The binder covers a patch of β-strands on bacterial small ribosomal subunit protein uS17. There the target's hydrophobic I, V and L side chains lie among charged ones, with a loop at one edge.

Target sequence: MSSAANPARGSRKSEIGVVTSDKTAKTRRVEIDRLVSHPKYGKFQRRRTVAIAHDEEQISHAGDLVEIVETRPISKTKHWRVVRVIRSSASASDQADS

Starting design, a 66-residue minibinder: PSWSEADALNASYQFLRWADRQGGGFDPEAFLRVLRERASPDVVRRVEPRFRRDIERLRRRLRARQ

This is the structural model for those sequences.
Amino acid sequence: MSSAANPARGSRKSEIGVVTSDKTAKTRRVEIDRLVSHPKYGKFQRRRTVAIAHDEEQISHAGDLVEIVETRPISKTKHWRVVRVIRSSASASDQADS
Amino acid sequence: PSWSEADALNASYQFLRWADRQGGGFDPEAFLRVLRERASPDVVRRVEPRFRRDIERLRRRLRARQ
């Protein structure tokens, strides 16, 4: 089954990044780092993209690693949604109960 | 659409880099759940063993740092 066979509507690209700002309720600034190889120079270069994502349930905070999904624009700058927090301190505190 | 192998490797790099900066307290199974949801079984089969080795290497490096 080819993934290219289902582009009938805008694709929902999924990215993983780090929340760098949670100043506004329901809005998160997410930085996405990629490591790309330059065959010509033989070095890895970092490429950083910033996404402004909507977090309706306010589940993410600055410092969290999150998954975001591209969506129709919610505003002029918000075309992403936070779909999950990949690492949450809530899971660690559950194990700390003794 | 599902992640390509390149997308999955890039996502694993993001998790490993973030985990390294945290210095501990990371949960590799949380990343693997996302991988299994976003990638085909074939991509998961190719990426998961590499990710687990990278996680073990990271854990050893972090312990040696302390």

All structures and outcomes here are computed predictions, untested by experiment. Each trial makes one or two swaps in the parent, the best design so far, and is compared with it. Target residues are always identified as such, and all others are the binder's.

Q: A colleague thinks that A11G, in the first helix, makes the binder hold the target more poorly. Is that true?

A: No, it is predicted to bind more strongly. A11 packs against target I16, whereas G11 only grazes it. Lost contact does not itself explain a gain, but removing the methyl group may let the helix sit more comfortably against the strand. A11G is carried forward.

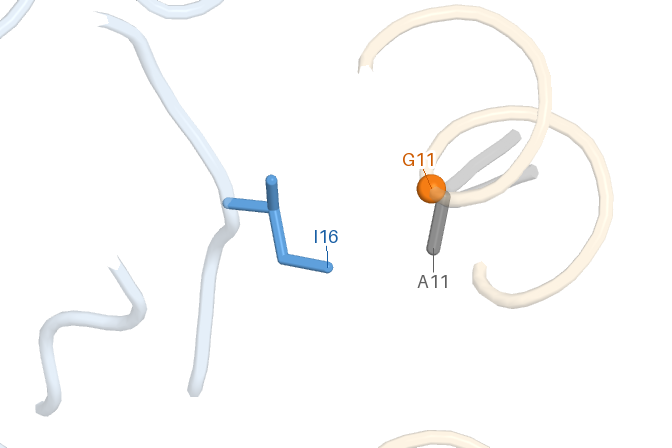
A11G beside target I16, with the old side chain in gray, the new one in orange and target residues in blue. Only one of the repeated predictions is pictured each time, with dashes for its possible hydrogen bonds; only those that persist from model to model count as bonds in the text.

Q: How would you characterise the joint effect of Y13N and Q14G in the first helix?

A: Very unfavourable: predicted binding suffers greatly. Y13 lies against target D33, R34 and L35, while Q14 packs on target I16, I32 and D33 and hydrogen-bonds to the strand backbone. The smaller replacements hardly reach the target, and the pose shifts. Stripping both side chains probably removes too much support, though neither swap can be blamed alone. The parent stays.

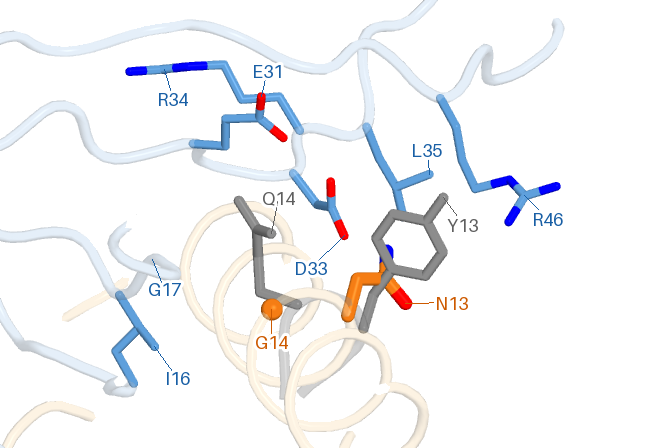
Y13N and Q14G, with target I16, D33, R34 and L35 among the residues drawn.

Q: Is Q14V alone an upgrade or a downgrade?

A: A predicted upgrade. V14 gives up the glutamine's hydrogen bonds but packs against target I16, G17 and D33. Elsewhere, P1 meets target R12, and D27 and A30 meet target R87, while F15 leaves target I86. A compact hydrophobic group appears to suit this spot better than a long polar one. Q14V joins the parent.

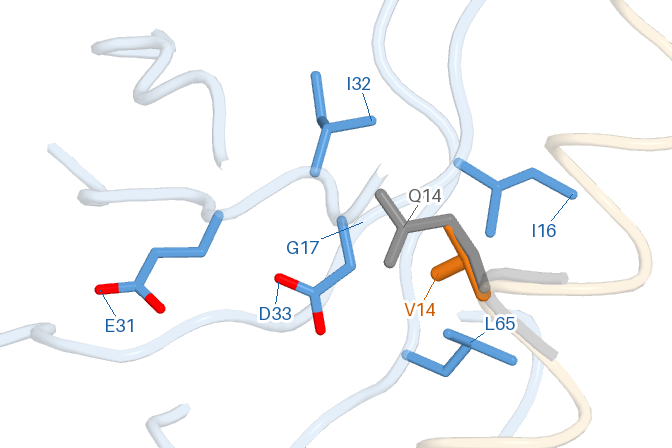
Q14V near target I16, G17, I32 and D33.

Q: Does a variant with D27Q, in the loop after the first helix, and V34A, in the second helix, lose affinity?

A: Yes, a great deal of predicted affinity is lost. D27 rests against target R87, and V34 against target R84 and I86; Q27 and A34 make only glancing contact. Removing a negative charge near arginine and shrinking a hydrophobic side chain could both cost, but their shares are unknown. Neither is kept.

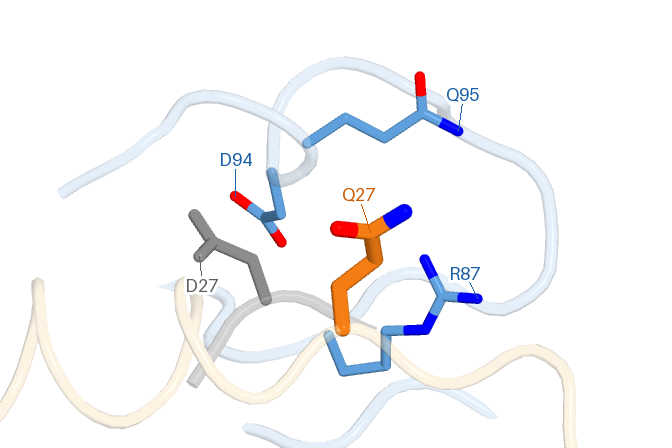
D27Q with target R87, D94 and Q95.

Q: Do A30V and E37D, both in the second helix, together raise, lower or preserve binding?

A: They roughly preserve it in the model. V30 only brushes target R87, where A30 packed, and the shorter D37 loses the salt bridge to target R84. Meanwhile V14 gains contact with target I32, and R17 forms a salt bridge with target E31. These changes may offset one another, or the original bridge may matter little. The parent is unchanged.

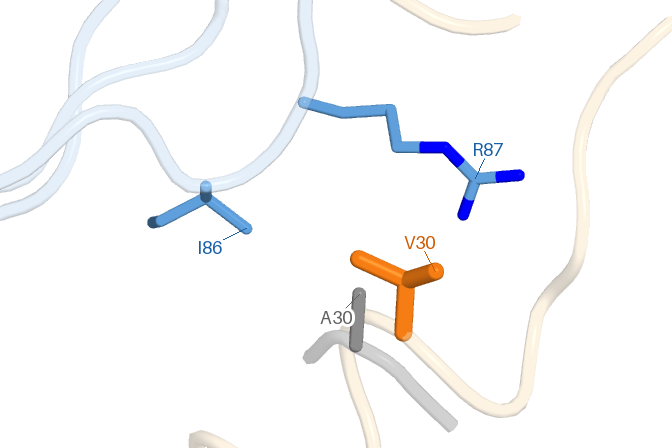
A30V beside target I86 and R87.

Q: Your colleague expects W18Y, in the first helix, to bind more poorly than the parent. Do you agree?

A: No, predicted binding is comparable. Like W18, Y18 packs against target V18, L65 and R87 and hydrogen-bonds to the backbone of target G63; it also touches target D64. Either aromatic ring, with its hydrogen-bond donor, seems able to do the job. The parent retains W18.

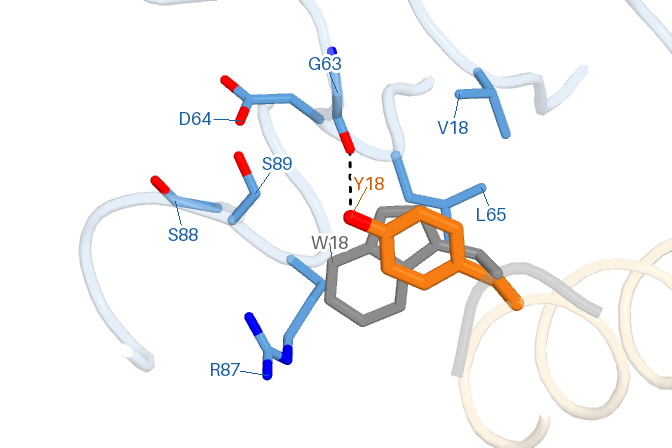
W18Y amid target V18, G63, D64, L65 and R87.

Q: What effect does W3L, in the N-terminal loop, have on binding?

A: An unfavourable one, by prediction. W3 hydrogen-bonds to the backbone of target S14 and lies against target I16. L3 merely packs on target S14, and D7 now sits near the like charge of target E15. Leucine lacks the indole's NH and reach, which plausibly explains the decline. W3 stays.

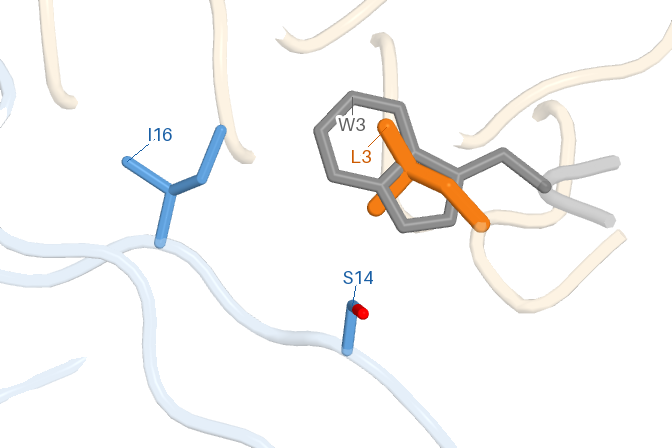
W3L next to target S14 and I16.

Q: Does R38Y, in the second helix, count as an upgrade or a downgrade?

A: A large downgrade in predicted binding. R38 forms a salt bridge with target E67, despite lying near the positive target R84. Y38 still packs against and hydrogen-bonds to target E67, but cannot pair with its charge, suggesting that the charge is what counts. R38 is retained.

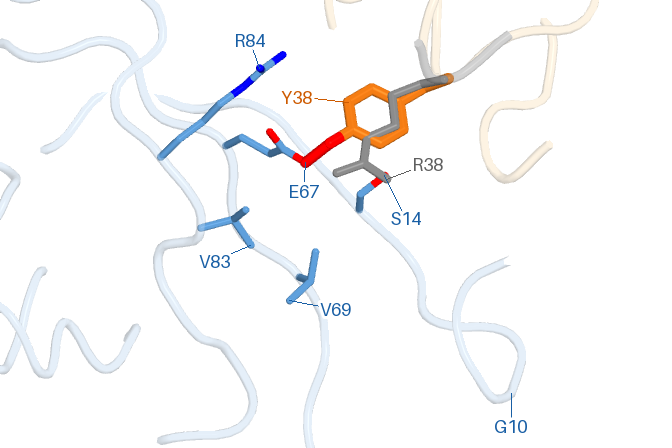
R38Y with target E67, V69 and R84 among its neighbours.

Q: Does the N10W variant, altered in the first helix, lose affinity?

A: Yes, it is predicted to fare far worse. N10 hydrogen-bonds to the backbone of target D33 and packs against target R34. With W10 the model finds no reliable placement, so the new contacts are unknown. A bulky ring may not fit where a small amide meets the strand. The swap is dropped.

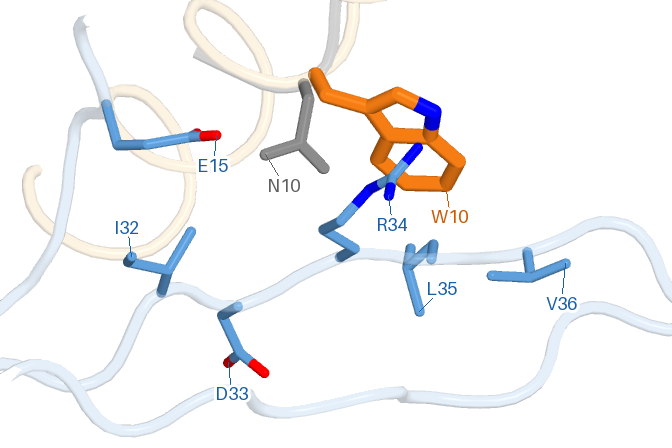
N10W near target D33, R34 and L35.

Q: Does Q22S, in the first helix, raise, lower or preserve binding?

A: It lowers predicted binding. Q22 only skims target S89, S22 makes no lasting contact, and P1 leaves target R12. Such marginal contacts do not explain the result well; serine's weaker tendency to form helices might contribute. Q22 stays.

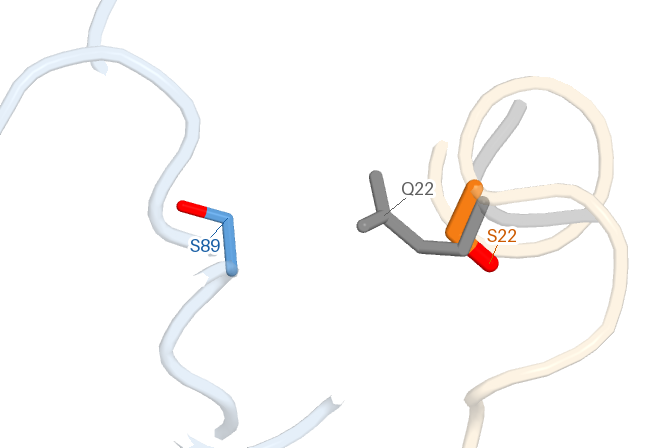
Q22S beside target S89.

Q: Is your colleague right that V34H binds more poorly than the parent?

A: Yes, according to the prediction. V34 packs against target R84 and I86, whereas H34 touches target I16, E67 and I86. A polar ring between isoleucines is probably a poorer match than valine, even though it reaches new neighbours. The parent keeps V34.

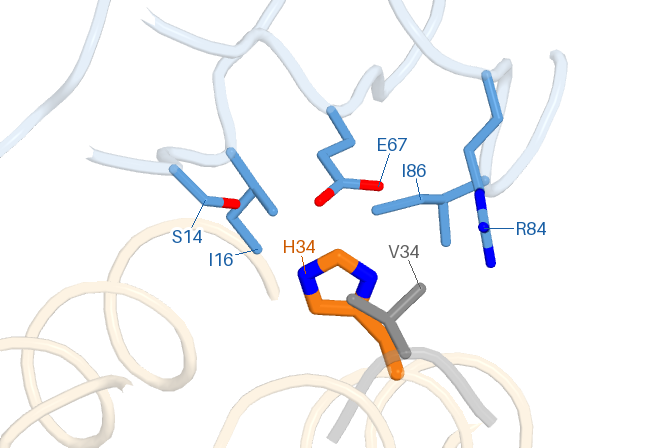
V34H among target I16, E67, R84 and I86.

Q: How would you describe the effect of F31H, in the second helix, with R59Q, in the third?

A: Strongly unfavourable for computed binding. F31 packs against target I16, which H31 scarcely reaches. Neither R59 nor Q59 makes steady contact with the target. The lost hydrophobic packing is the likelier cause, but an indirect effect of R59Q cannot be excluded. Both are discarded.

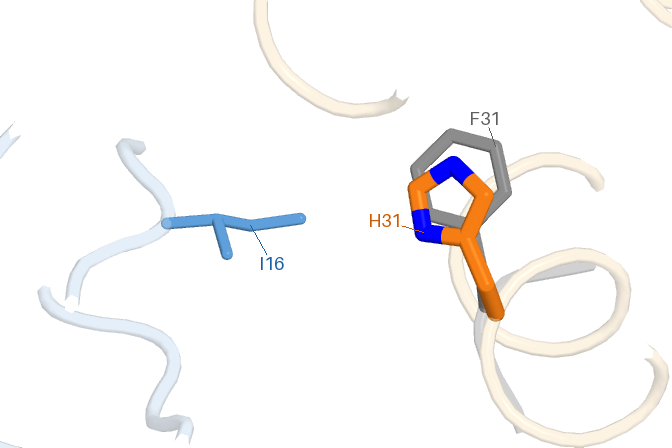
F31H next to target I16.

Q: For binding, is Y13K an upgrade or a downgrade?

A: A predicted downgrade. In this parent, Y13 spreads over target D33, R34 and L35 and hydrogen-bonds to target R46. K13 touches only target R46, bringing positive charges together. N10 picks up contact with target D33 and L35, but apparently not enough to replace the ring. Y13 stays.

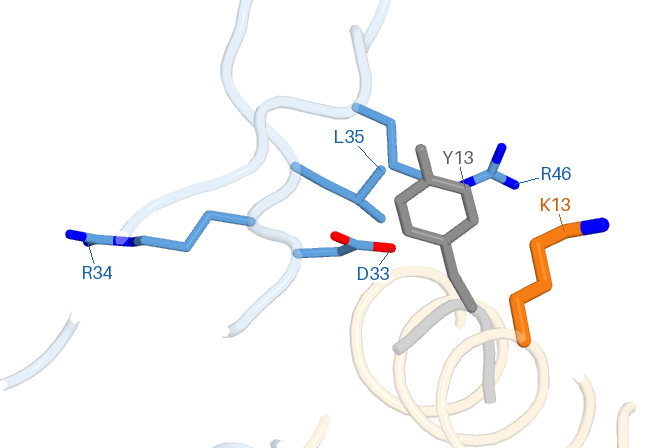
Y13K with target D33, R34, L35 and R46.

Q: Does G11I cost the binder affinity?

A: Yes, the predicted loss is large. G11 lightly touches target I16, and the I11 variant has no dependable modelled pose. Since glycine also beats alanine here, the likely reading is that the helix approaches the strand too closely to leave room for a side chain. G11 is kept.

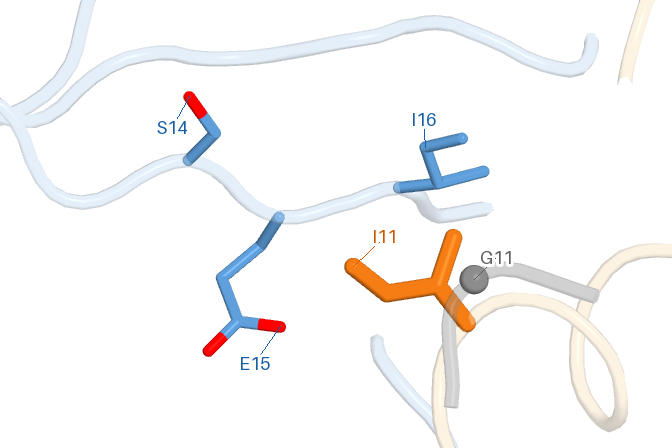
G11I near target S14, E15 and I16.

Q: Taken together, do N10Q and E37R raise, lower or preserve binding?

A: They raise predicted binding. Q10 keeps the asparagine's hydrogen bond to the backbone of target D33 and its packing on target R34. At position 37, a salt bridge to target R84 gives way to one with target E67, and R37 packs against target R84 despite their like charges. R38 gains a hydrogen bond to target S14, D27 moves from target R87 to target S88, and W18 and V34 lose their contacts with target arginines. The new charge pairing is a plausible source of the gain, but neither swap is tested alone. Both are carried forward.

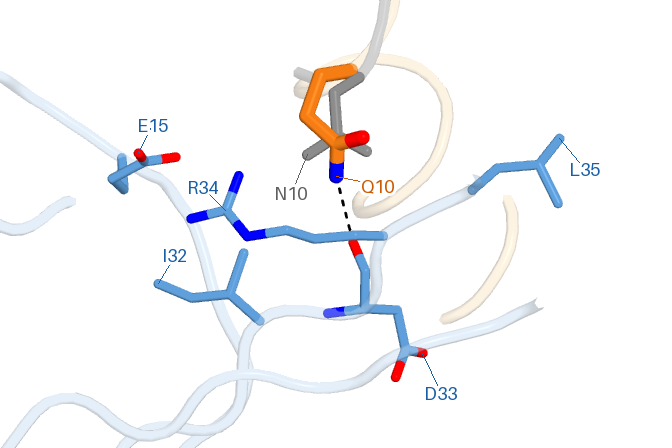
N10Q near target I32, D33, R34 and L35.

Q: Your colleague suspects that Y13L binds more poorly than this parent. What is your opinion?

A: The prediction agrees with your colleague. L13 keeps the packing on target L35 but loses tyrosine's contacts with target D33 and R34 and its hydrogen bond to target R46. R38 also loses its bond to target S14, while V14 and R17 gain packing on target D33. As with lysine, a side chain lacking the ring and hydroxyl seems to cover this site less well. Y13 is retained.

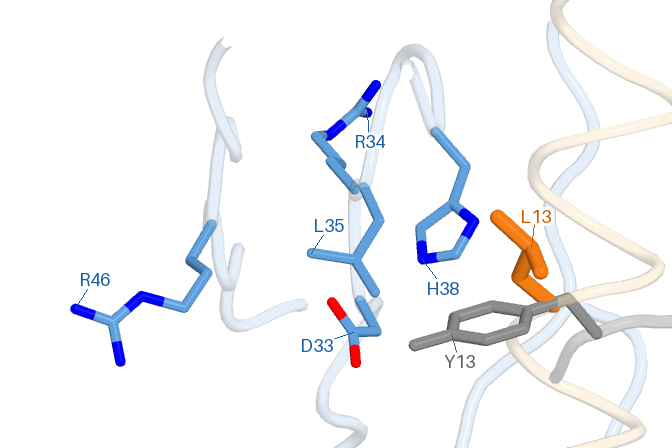
Y13L with target D33, R34, L35 and R46.

The best design overall carries N10Q, A11G, Q14V and E37R. It is predicted to bind far better than the starting design, with a confidently modelled interface.

Final design: PSWSEADALQGSYVFLRWADRQGGGFDPEAFLRVLRRRASPDVVRRVEPRFRRDIERLRRRLRARQ

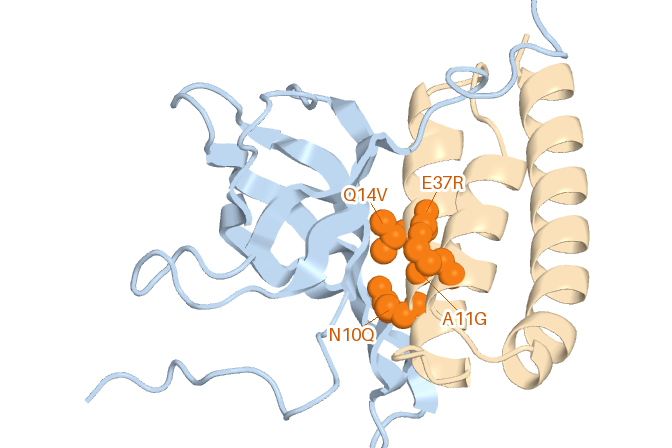
The whole final complex, with the target in pale blue, the binder in pale orange and side chains that differ from the start as orange spheres.

The predictions favor a close, hydrophobic fit around target I16: glycine at 11, a compact valine at 14 and probably phenylalanine at 31, with V34 against target I86 nearby. They favor aromatic side chains that also hydrogen-bond: W3 at target S14, Y13 across target D33, R34, L35 and R46, and tryptophan or tyrosine at 18 over target V18 and L65. F15 on target L65 and the salt bridge from R17 to target D33 also feature, though neither position is varied.

Among polar contacts, the predictions favor an amide at 10 for the backbone of target D33, and arginine facing target E67 at 38 and possibly 37. They disfavor bulk at 10 or 11, replacing the rings at 3 or 13 with the aliphatic or charged side chains tried, histidine at 34 and probably 31, serine at 22, and giving up the positive charge at 38.